The binder covered a largely helical surface of a 2'-5' RNA ligase family protein from Micrococcales, where nonpolar side chains lay among acidic ones and flanking loops supplied further charges. The starting design was a 74-residue minibinder that met this surface with its second and third helices. All structures and binding effects described here came from computational prediction, and none was measured.

Target sequence: MDDEPRGASGLPPIEEWWPHLSIGARHEVLEHLRGPLPADARAEIARVTGQAVPAGAELSHIDVGYVETQQQPVD

Starting binder sequence: SRAIERQRRKLKRRYAGFGESAERIIDEIYRSLMRMAERAPDLSEETKERRVIRYMGKWAKNVARAEERRARAQ

Backbone model:
Amino acid sequence: MDDEPRGASGLPPIEEWWPHLSIGARHEVLEHLRGPLPADARAEIARVTGQAVPAGAELSHIDVGYVETQQQPVD
Amino acid sequence: SRAIERQRRKLKRRYAGFGESAERIIDEIYRSLMRMAERAPDLSEETKERRVIRYMGKWAKNVARAEERRARAQ
Repeated sequence: MDDEPRGASGLPPIEEWWPHLSIGARHEVLEHLRGPLPADARAEIARVTGQAVPAGAELSHIDVGYVETQQQPVD
Repeated sequence: SRAIERQRRKLKRRYAGFGESAERIIDEIYRSLMRMAERAPDLSEETKERRVIRYMGKWAKNVARAEERRARAQ
């Protein structure tokens, strides 16, 4: 099985936008860790980063790992 | 930092199952963590180093879990 990396999800680097999302948008992303992000979340990502986010954009496996790590206490 | 470099190399070996892109995935995580550490100027360099090492391990592990879930779903 050849699992190619999926870092190129069409989203800007997640650390550039995740901390700036509203609470509601973060919840939407958490509900869509697989599959396309909803329009409201895409709009916030685009506003924060200044980059267009196409319909159908999904979190990469790296992005999912980031979000799950942020949900866990570190210190 | 030598400790961070050792962690990067260890993780690249441990997660070689990411396929040809293990190096890229680990390096992307590293770069993100270094940017985040720059935003915490009130922490000692030793504390920043320990956090980067720990977060890199956790983040890489969660990526591996996500890869595994996707593979099982197919």

The site centered on the target helix running from His61 to Thr69. In the starting model, binder Trp59 lay against target Ile62, Gly65 and Tyr66, while the second helix of the binder reached toward target Glu15. Each design was built from, and compared with, the best one so far, termed the current lead.

The first design, A66S, replaced a third-helix alanine that rested on target Val64. Against the starting design, it roughly tied on predicted affinity and was not kept. Serine rested on Val64 too, suggesting that the site tolerated a hydroxyl on a small side chain without rewarding it.

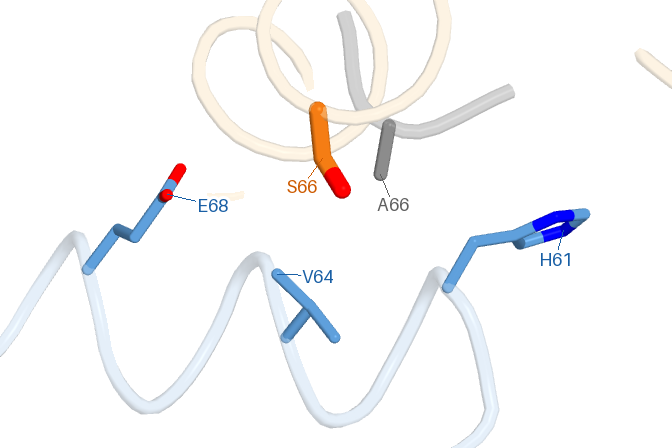
A66S near target His61, Val64 and Glu68, with the old side chain in gray, the new one in orange and target residues in blue. Here and below, any dashes link polar atoms that lie close in one sampled model; the text follows the consensus of the predictions, so the two can differ.

A73N altered an alanine at the end of the third helix that only grazed target Arg34. The model expected binding to hold, and the current lead stayed. Asparagine made similarly marginal contact, so its amide apparently found no useful partner.

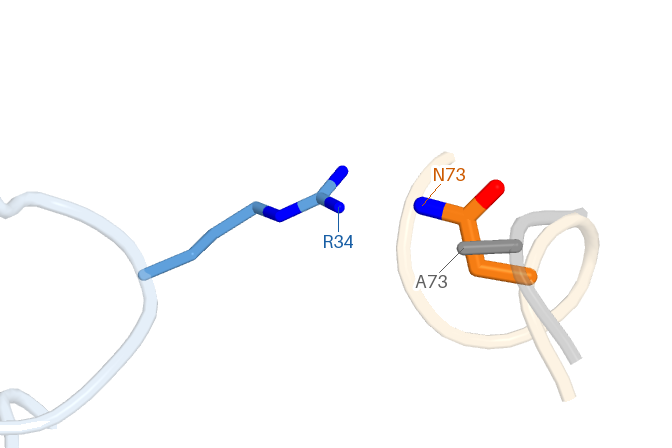
A73N beside target Arg34.

R51A removed a third-helix arginine with no persistent target contact. When it was modeled, the complex was essentially unaffected, and the substitution was dropped. Alanine also stayed clear of the target, consistent with a position outside the working interface.

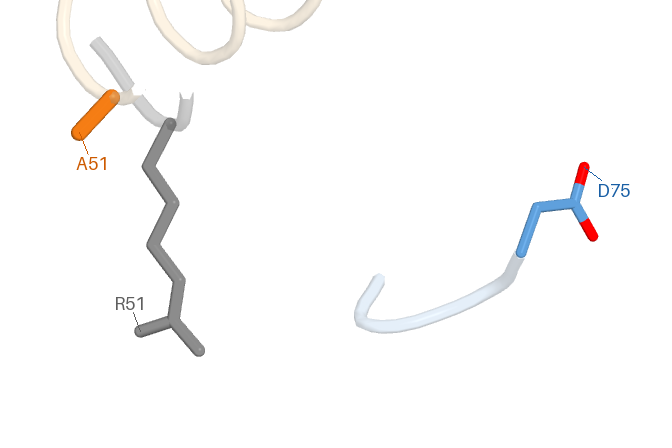
R51A shown with target Asp75.

E67D shortened a third-helix glutamate that lay against target His61 and hydrogen-bonded to it. Once it was introduced, the predicted interaction persisted at about the same strength, leaving the current lead in place. Aspartate scarcely reached His61, which suggested that the hydrogen bond had contributed little.

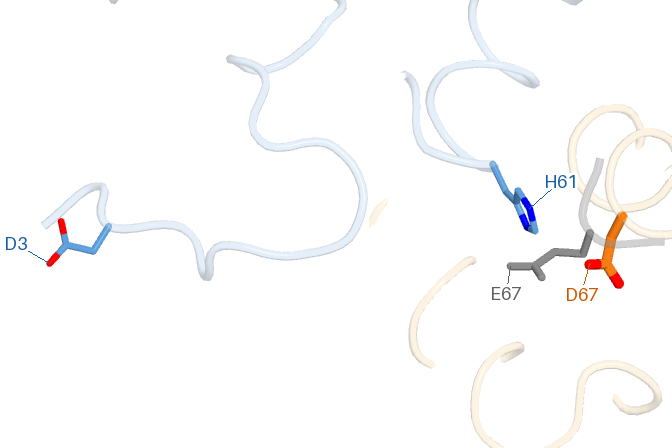
E67D with target Asp3 and His61.

G19S/I29V/A66Y changed a loop glycine without steady target contact, a second-helix isoleucine that brushed target Ile62, and the alanine on target Val64. The computed effect was strongly unfavorable for binding, and the design was discarded. No reliable bound arrangement emerged. Tyrosine may have been too bulky for the space left by alanine, although the other substitutions could also have been responsible.

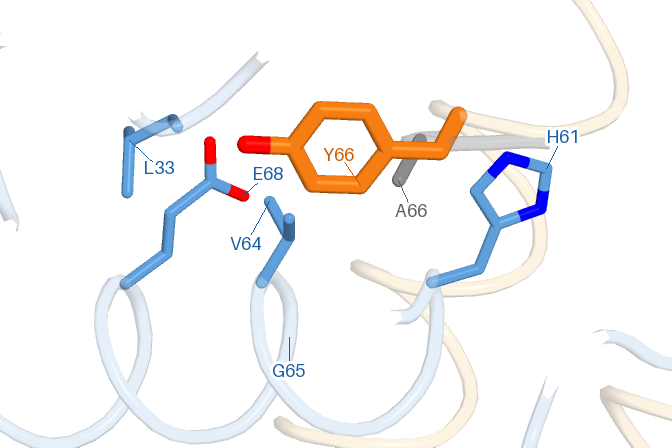
A66Y superimposed on the earlier design's pose, among target Leu33, His61, Val64, Gly65 and Glu68.

S32R replaced a second-helix serine that hydrogen-bonded to target Glu15. The prediction was that it strengthened binding greatly, and it became the current lead. Arginine lay along Glu15 and formed salt bridges with both that residue and target Asp63, although binder Lys58 lost its hydrogen bond to the backbone of target Pro73. A long, positively charged side chain probably suited this acidic patch because it offered both packing surface and charge pairing.

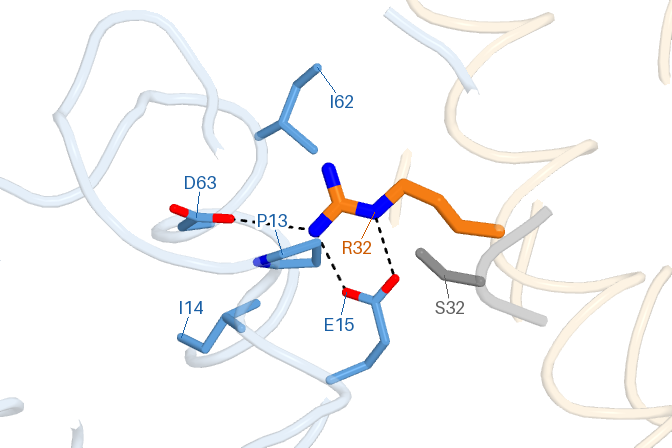
S32R with target Pro13, Ile14, Glu15, Ile62 and Asp63.

R70E reversed the charge of a third-helix arginine that, in the current lead, only skimmed target Leu59, Ser60 and His61. Against that lead, the variant won on predicted affinity by a wide margin and was carried forward. Glutamate settled against His61, and binder Lys58 came to rest on target Thr69. The links from binder Arg32 to target Asp63 and from binder Glu67 to His61 were lost. These exchanges did not obviously explain so large a gain; an acid may have been better suited than a base to the vicinity of target Arg34.

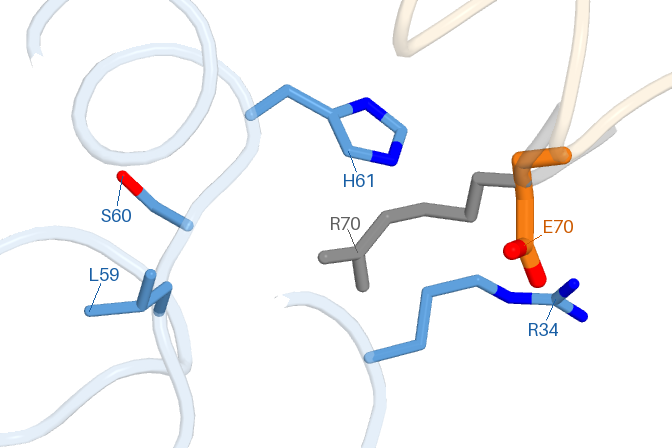
R70E near target Arg34, Leu59, Ser60 and His61.

R69S removed a third-helix arginine that formed a salt bridge with target Glu68. The model expected binding to fall, so the arginine was retained. Serine made only glancing contact with target Arg34. Elsewhere, binder Tyr55 gained packing on target Val74 and binder Glu70 a hydrogen bond to target His61, while binder Lys58 left target Thr69. The missing charge pair was the likeliest cause of the decline.

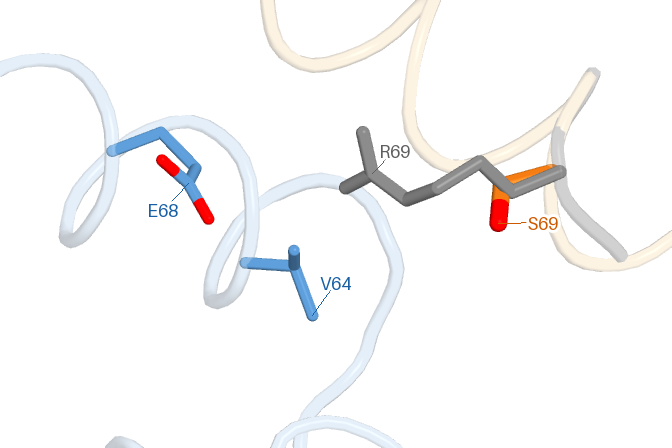
R69S beside target Val64 and Glu68.

R39K/W59K/R69Y replaced a second-helix arginine in slight contact with target Glu16, the arginine paired with target Glu68, and the central tryptophan. That tryptophan lay on target Ile62, Gly65 and Tyr66 and hydrogen-bonded to the Ile62 backbone. When the design was modeled, the complex was severely destabilized, and it was rejected. The binder could not be placed with confidence. Lysine would poorly imitate a broad ring lying over a glycine, and tyrosine could not preserve the salt bridge, but these effects were not separated.

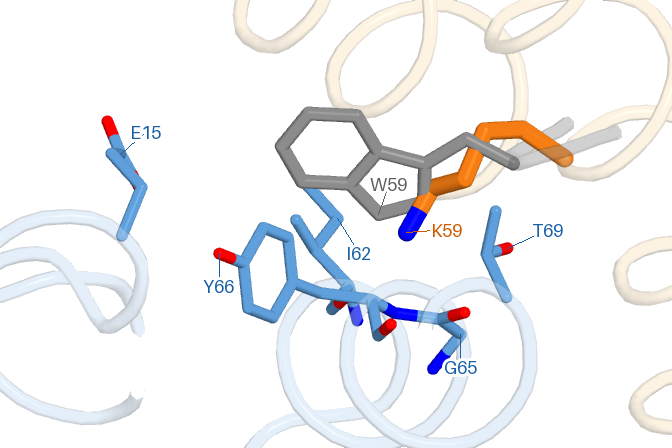
W59K overlaid on the earlier design's pose, with target Glu15, Ile62, Gly65, Tyr66 and Thr69.

A73D put an acid in place of the alanine that grazed target Arg34. Once it was introduced, the computed interaction remained about as strong, and the current lead was unchanged. Aspartate formed a salt bridge with Arg34, while binder Lys58 slipped off target Thr69. A charge pair at the end of a helix, probably exposed to water, may have repaid little more than the cost of forming it.

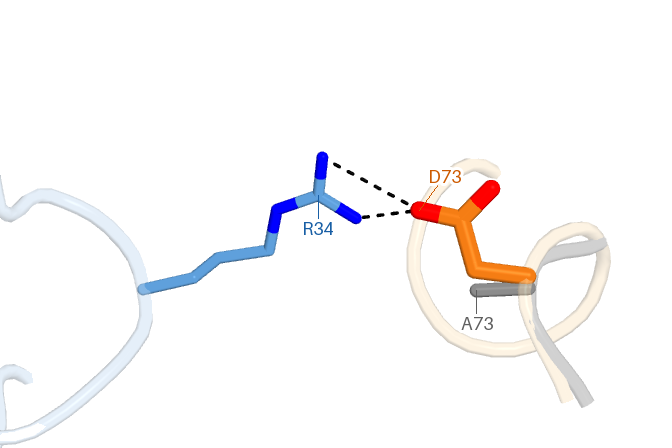
A73D next to target Arg34.

A66R enlarged the alanine that now sat against target His61 and Val64. The predicted effect was highly unfavorable for binding, and alanine stayed. Arginine packed on Val64 and paired with target Glu68, but came close to the like charge of target Arg34. Binder Arg32, Glu67 and Glu70 gained polar links to target Asp63, His61 and Arg34, respectively, whereas binder Val63 lost its packing on target His61 and Ile62. Repulsion and a disturbed fit between the helices probably outweighed the added links.

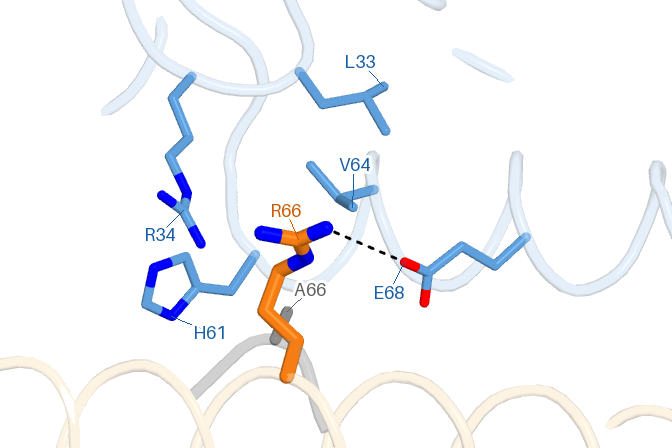
A66R among target Leu33, Arg34, His61, Val64 and Glu68.

I25S exchanged a second-helix isoleucine, by then only lightly touching target Ile62, for a small polar residue. The calculation indicated weaker binding, and the substitution was not adopted. Serine nevertheless packed on Ile62, although binder Lys58 lost its contact with target Thr69. The contacts did not clearly explain the result; serine may have offered too little nonpolar bulk.

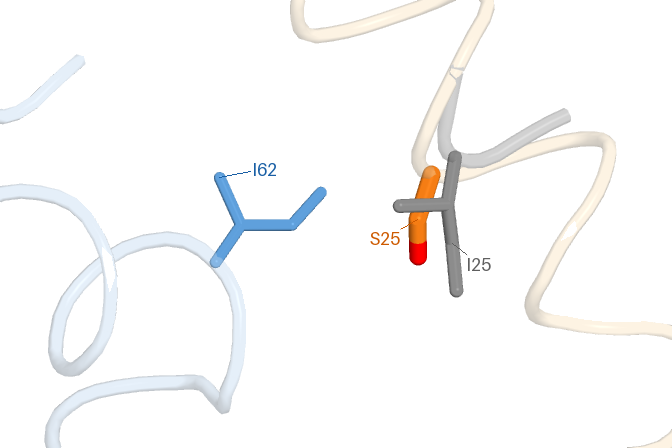
I25S beside target Ile62.

A66M placed a long, uncharged side chain where alanine met target His61 and Val64. Against the current lead, it lost on predicted affinity and was set aside. Methionine kept both contacts, and binder Arg32 and Glu67 regained their links to target Asp63 and His61. However, binder Val63 separated from target Ile62, as it had with A66R, and binder Lys58 from target Thr69. Since serine had been tolerated here, size appeared to be the main constraint.

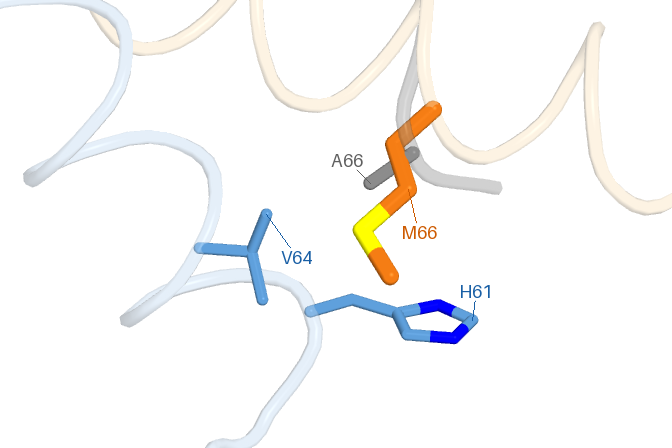
A66M with target His61 and Val64.

F18K/I25T/E28D altered a loop phenylalanine with no steady target contact and two second-helix residues: the isoleucine skimming target Ile62 and a glutamate packed against the same residue. The model expected binding to rise, and the design became the current lead, with all three substitutions retained. Lys18 remained away from the target, Thr25 packed on Ile62, and Asp28 largely withdrew from it. Threonine preserves the branching of isoleucine, which serine lacks, and lysine adds positive charge opposite an acidic protein, but no individual substitution could be credited.

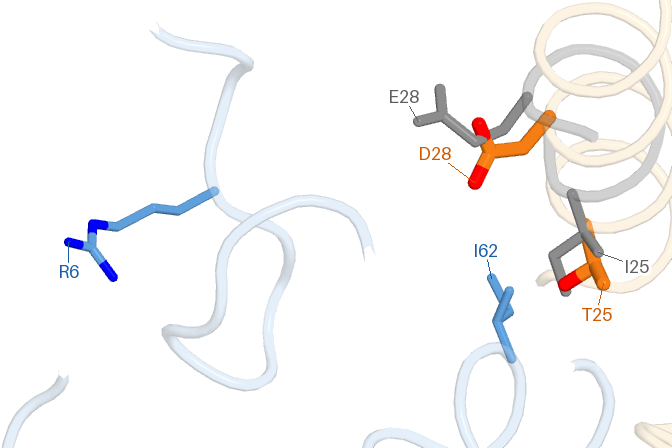
E28D and I25T with target Arg6 and Ile62.

E70R restored the original arginine in place of the glutamate lying against target His61. When it was modeled, the complex was destabilized, so glutamate was kept. Arginine both packed on His61 and hydrogen-bonded to it, and the contacts therefore did not account for the loss. The outcome agreed with R70E and supported the inference that charge mattered here, perhaps because of target Arg6 and Arg34.

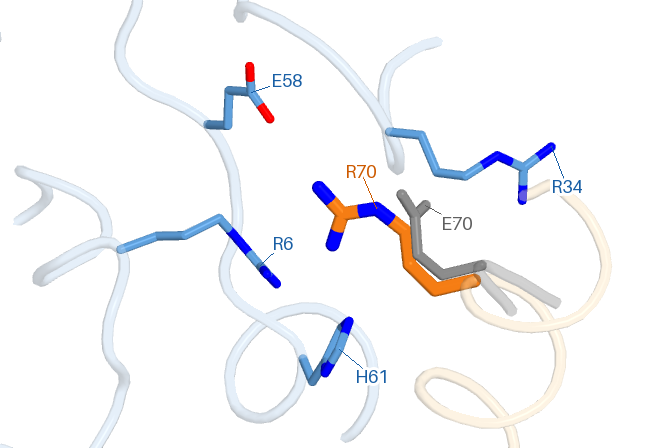
E70R shown with target Arg6, Arg34, Glu58 and His61.

R32S/Y55R/R69A replaced the arginines paired with target Glu15 and Glu68, together with a third-helix tyrosine resting on target Thr69 and Val74. Once these were introduced, the predicted interaction weakened sharply, and the design was abandoned. No dependable binding mode was found. Serine had already fared worse than arginine at positions 32 and 69, so removing both salt bridges plausibly contributed; the role of the tyrosine was not isolated.

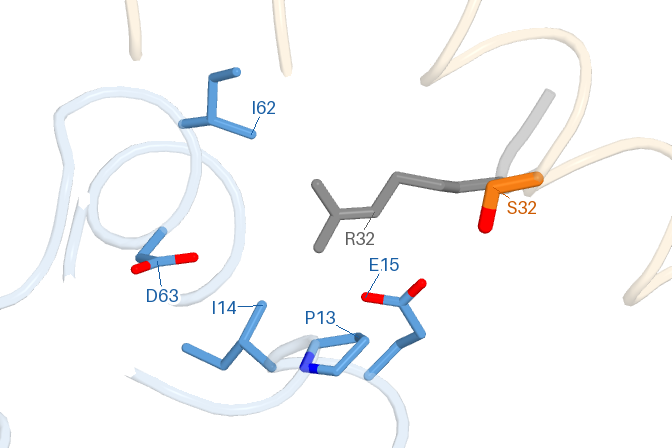
R32S placed on the earlier design's pose, near target Pro13, Ile14, Glu15, Ile62 and Asp63.

R54Y replaced a third-helix arginine that formed a salt bridge with the terminal Asp75 of the target. The computed effect was about neutral for binding, and the current lead stood. Tyrosine made no lasting target contact, implying that the bridge to this probably mobile chain end had added little.

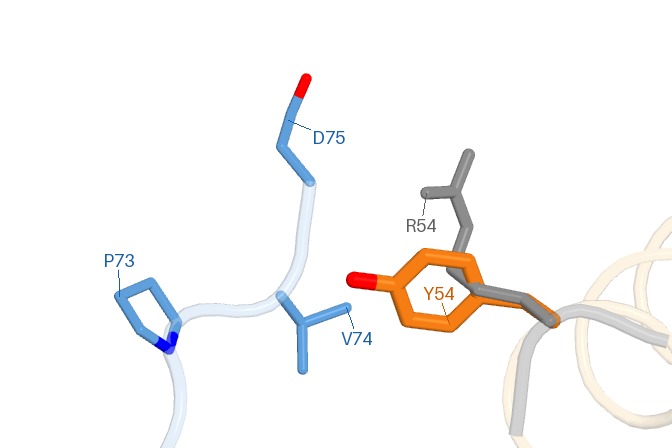
R54Y with target Pro73, Val74 and Asp75.

K58L changed a third-helix lysine that only brushed target Thr69, Gln72 and Pro73. The prediction was that it weakened binding drastically, and lysine was retained. The model gave no trustworthy placement of the binder, an outcome that such light contacts did not explain. The positive charge may have helped orient the binder on the acidic surface, or leucine may have fitted poorly at this polar edge.

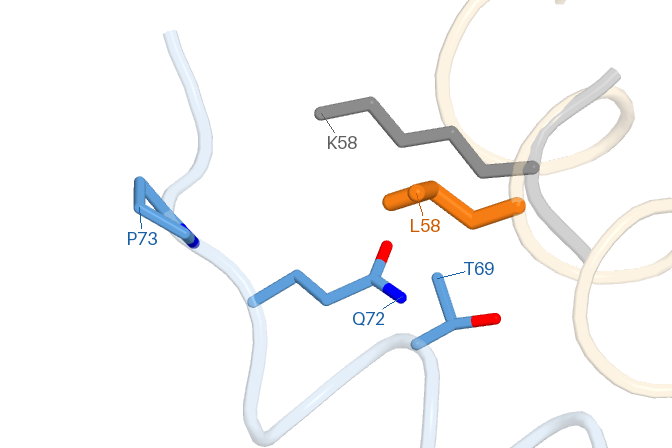
K58L mapped onto the earlier design's pose, beside target Thr69, Gln72 and Pro73.

The best design overall was F18K/I25T/E28D/S32R/R70E. It had a confidently modeled interface and was predicted to bind far better than the starting design.

Final binder sequence: SRAIERQRRKLKRRYAGKGESAERTIDDIYRRLMRMAERAPDLSEETKERRVIRYMGKWAKNVARAEEREARAQ

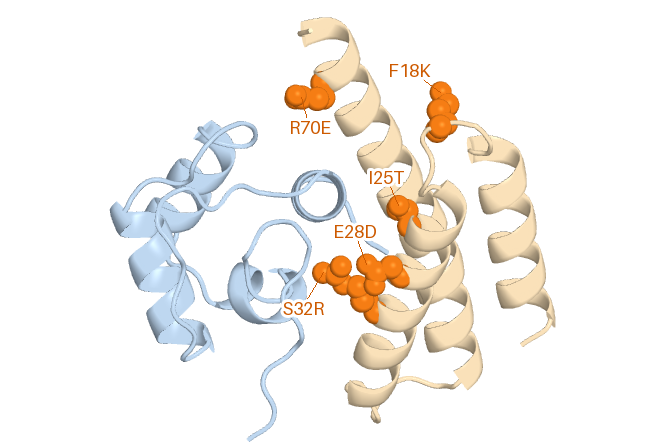
The whole final complex, with the target in pale blue, the binder in pale orange and side chains that differ from the starting design as orange spheres.

Taken together, the predictions favored a closely fitted core bordered by complementary charges. In that core, binder Trp59 covered target Ile62, Gly65 and Tyr66; binder Asn62 hydrogen-bonded to target Thr69; and binder Val63 and Tyr55 supplied further packing. None of these was substituted alone, so their importance was inferred mainly from the structures. Binder position 66 needed a small side chain, and position 25 accommodated a branched one, isoleucine or, alongside F18K and E28D, threonine.

Around the core, the predictions favored arginine at binder positions 32 and 69, facing target Glu15 and Glu68, glutamate at position 70 beside target His61, and lysine at position 58. Binder Arg35 and Arg39 paired with target Glu4 and Glu16 in the final model, although their value was not isolated. Positions 51, 54, 67 and 73 were indifferent to the substitutions tried, even when a salt bridge or hydrogen bond was made or broken. The features to avoid, according to the predictions, were bulk at position 66, arginine at 70, leucine at 58, and serine at 25, 32 or 69.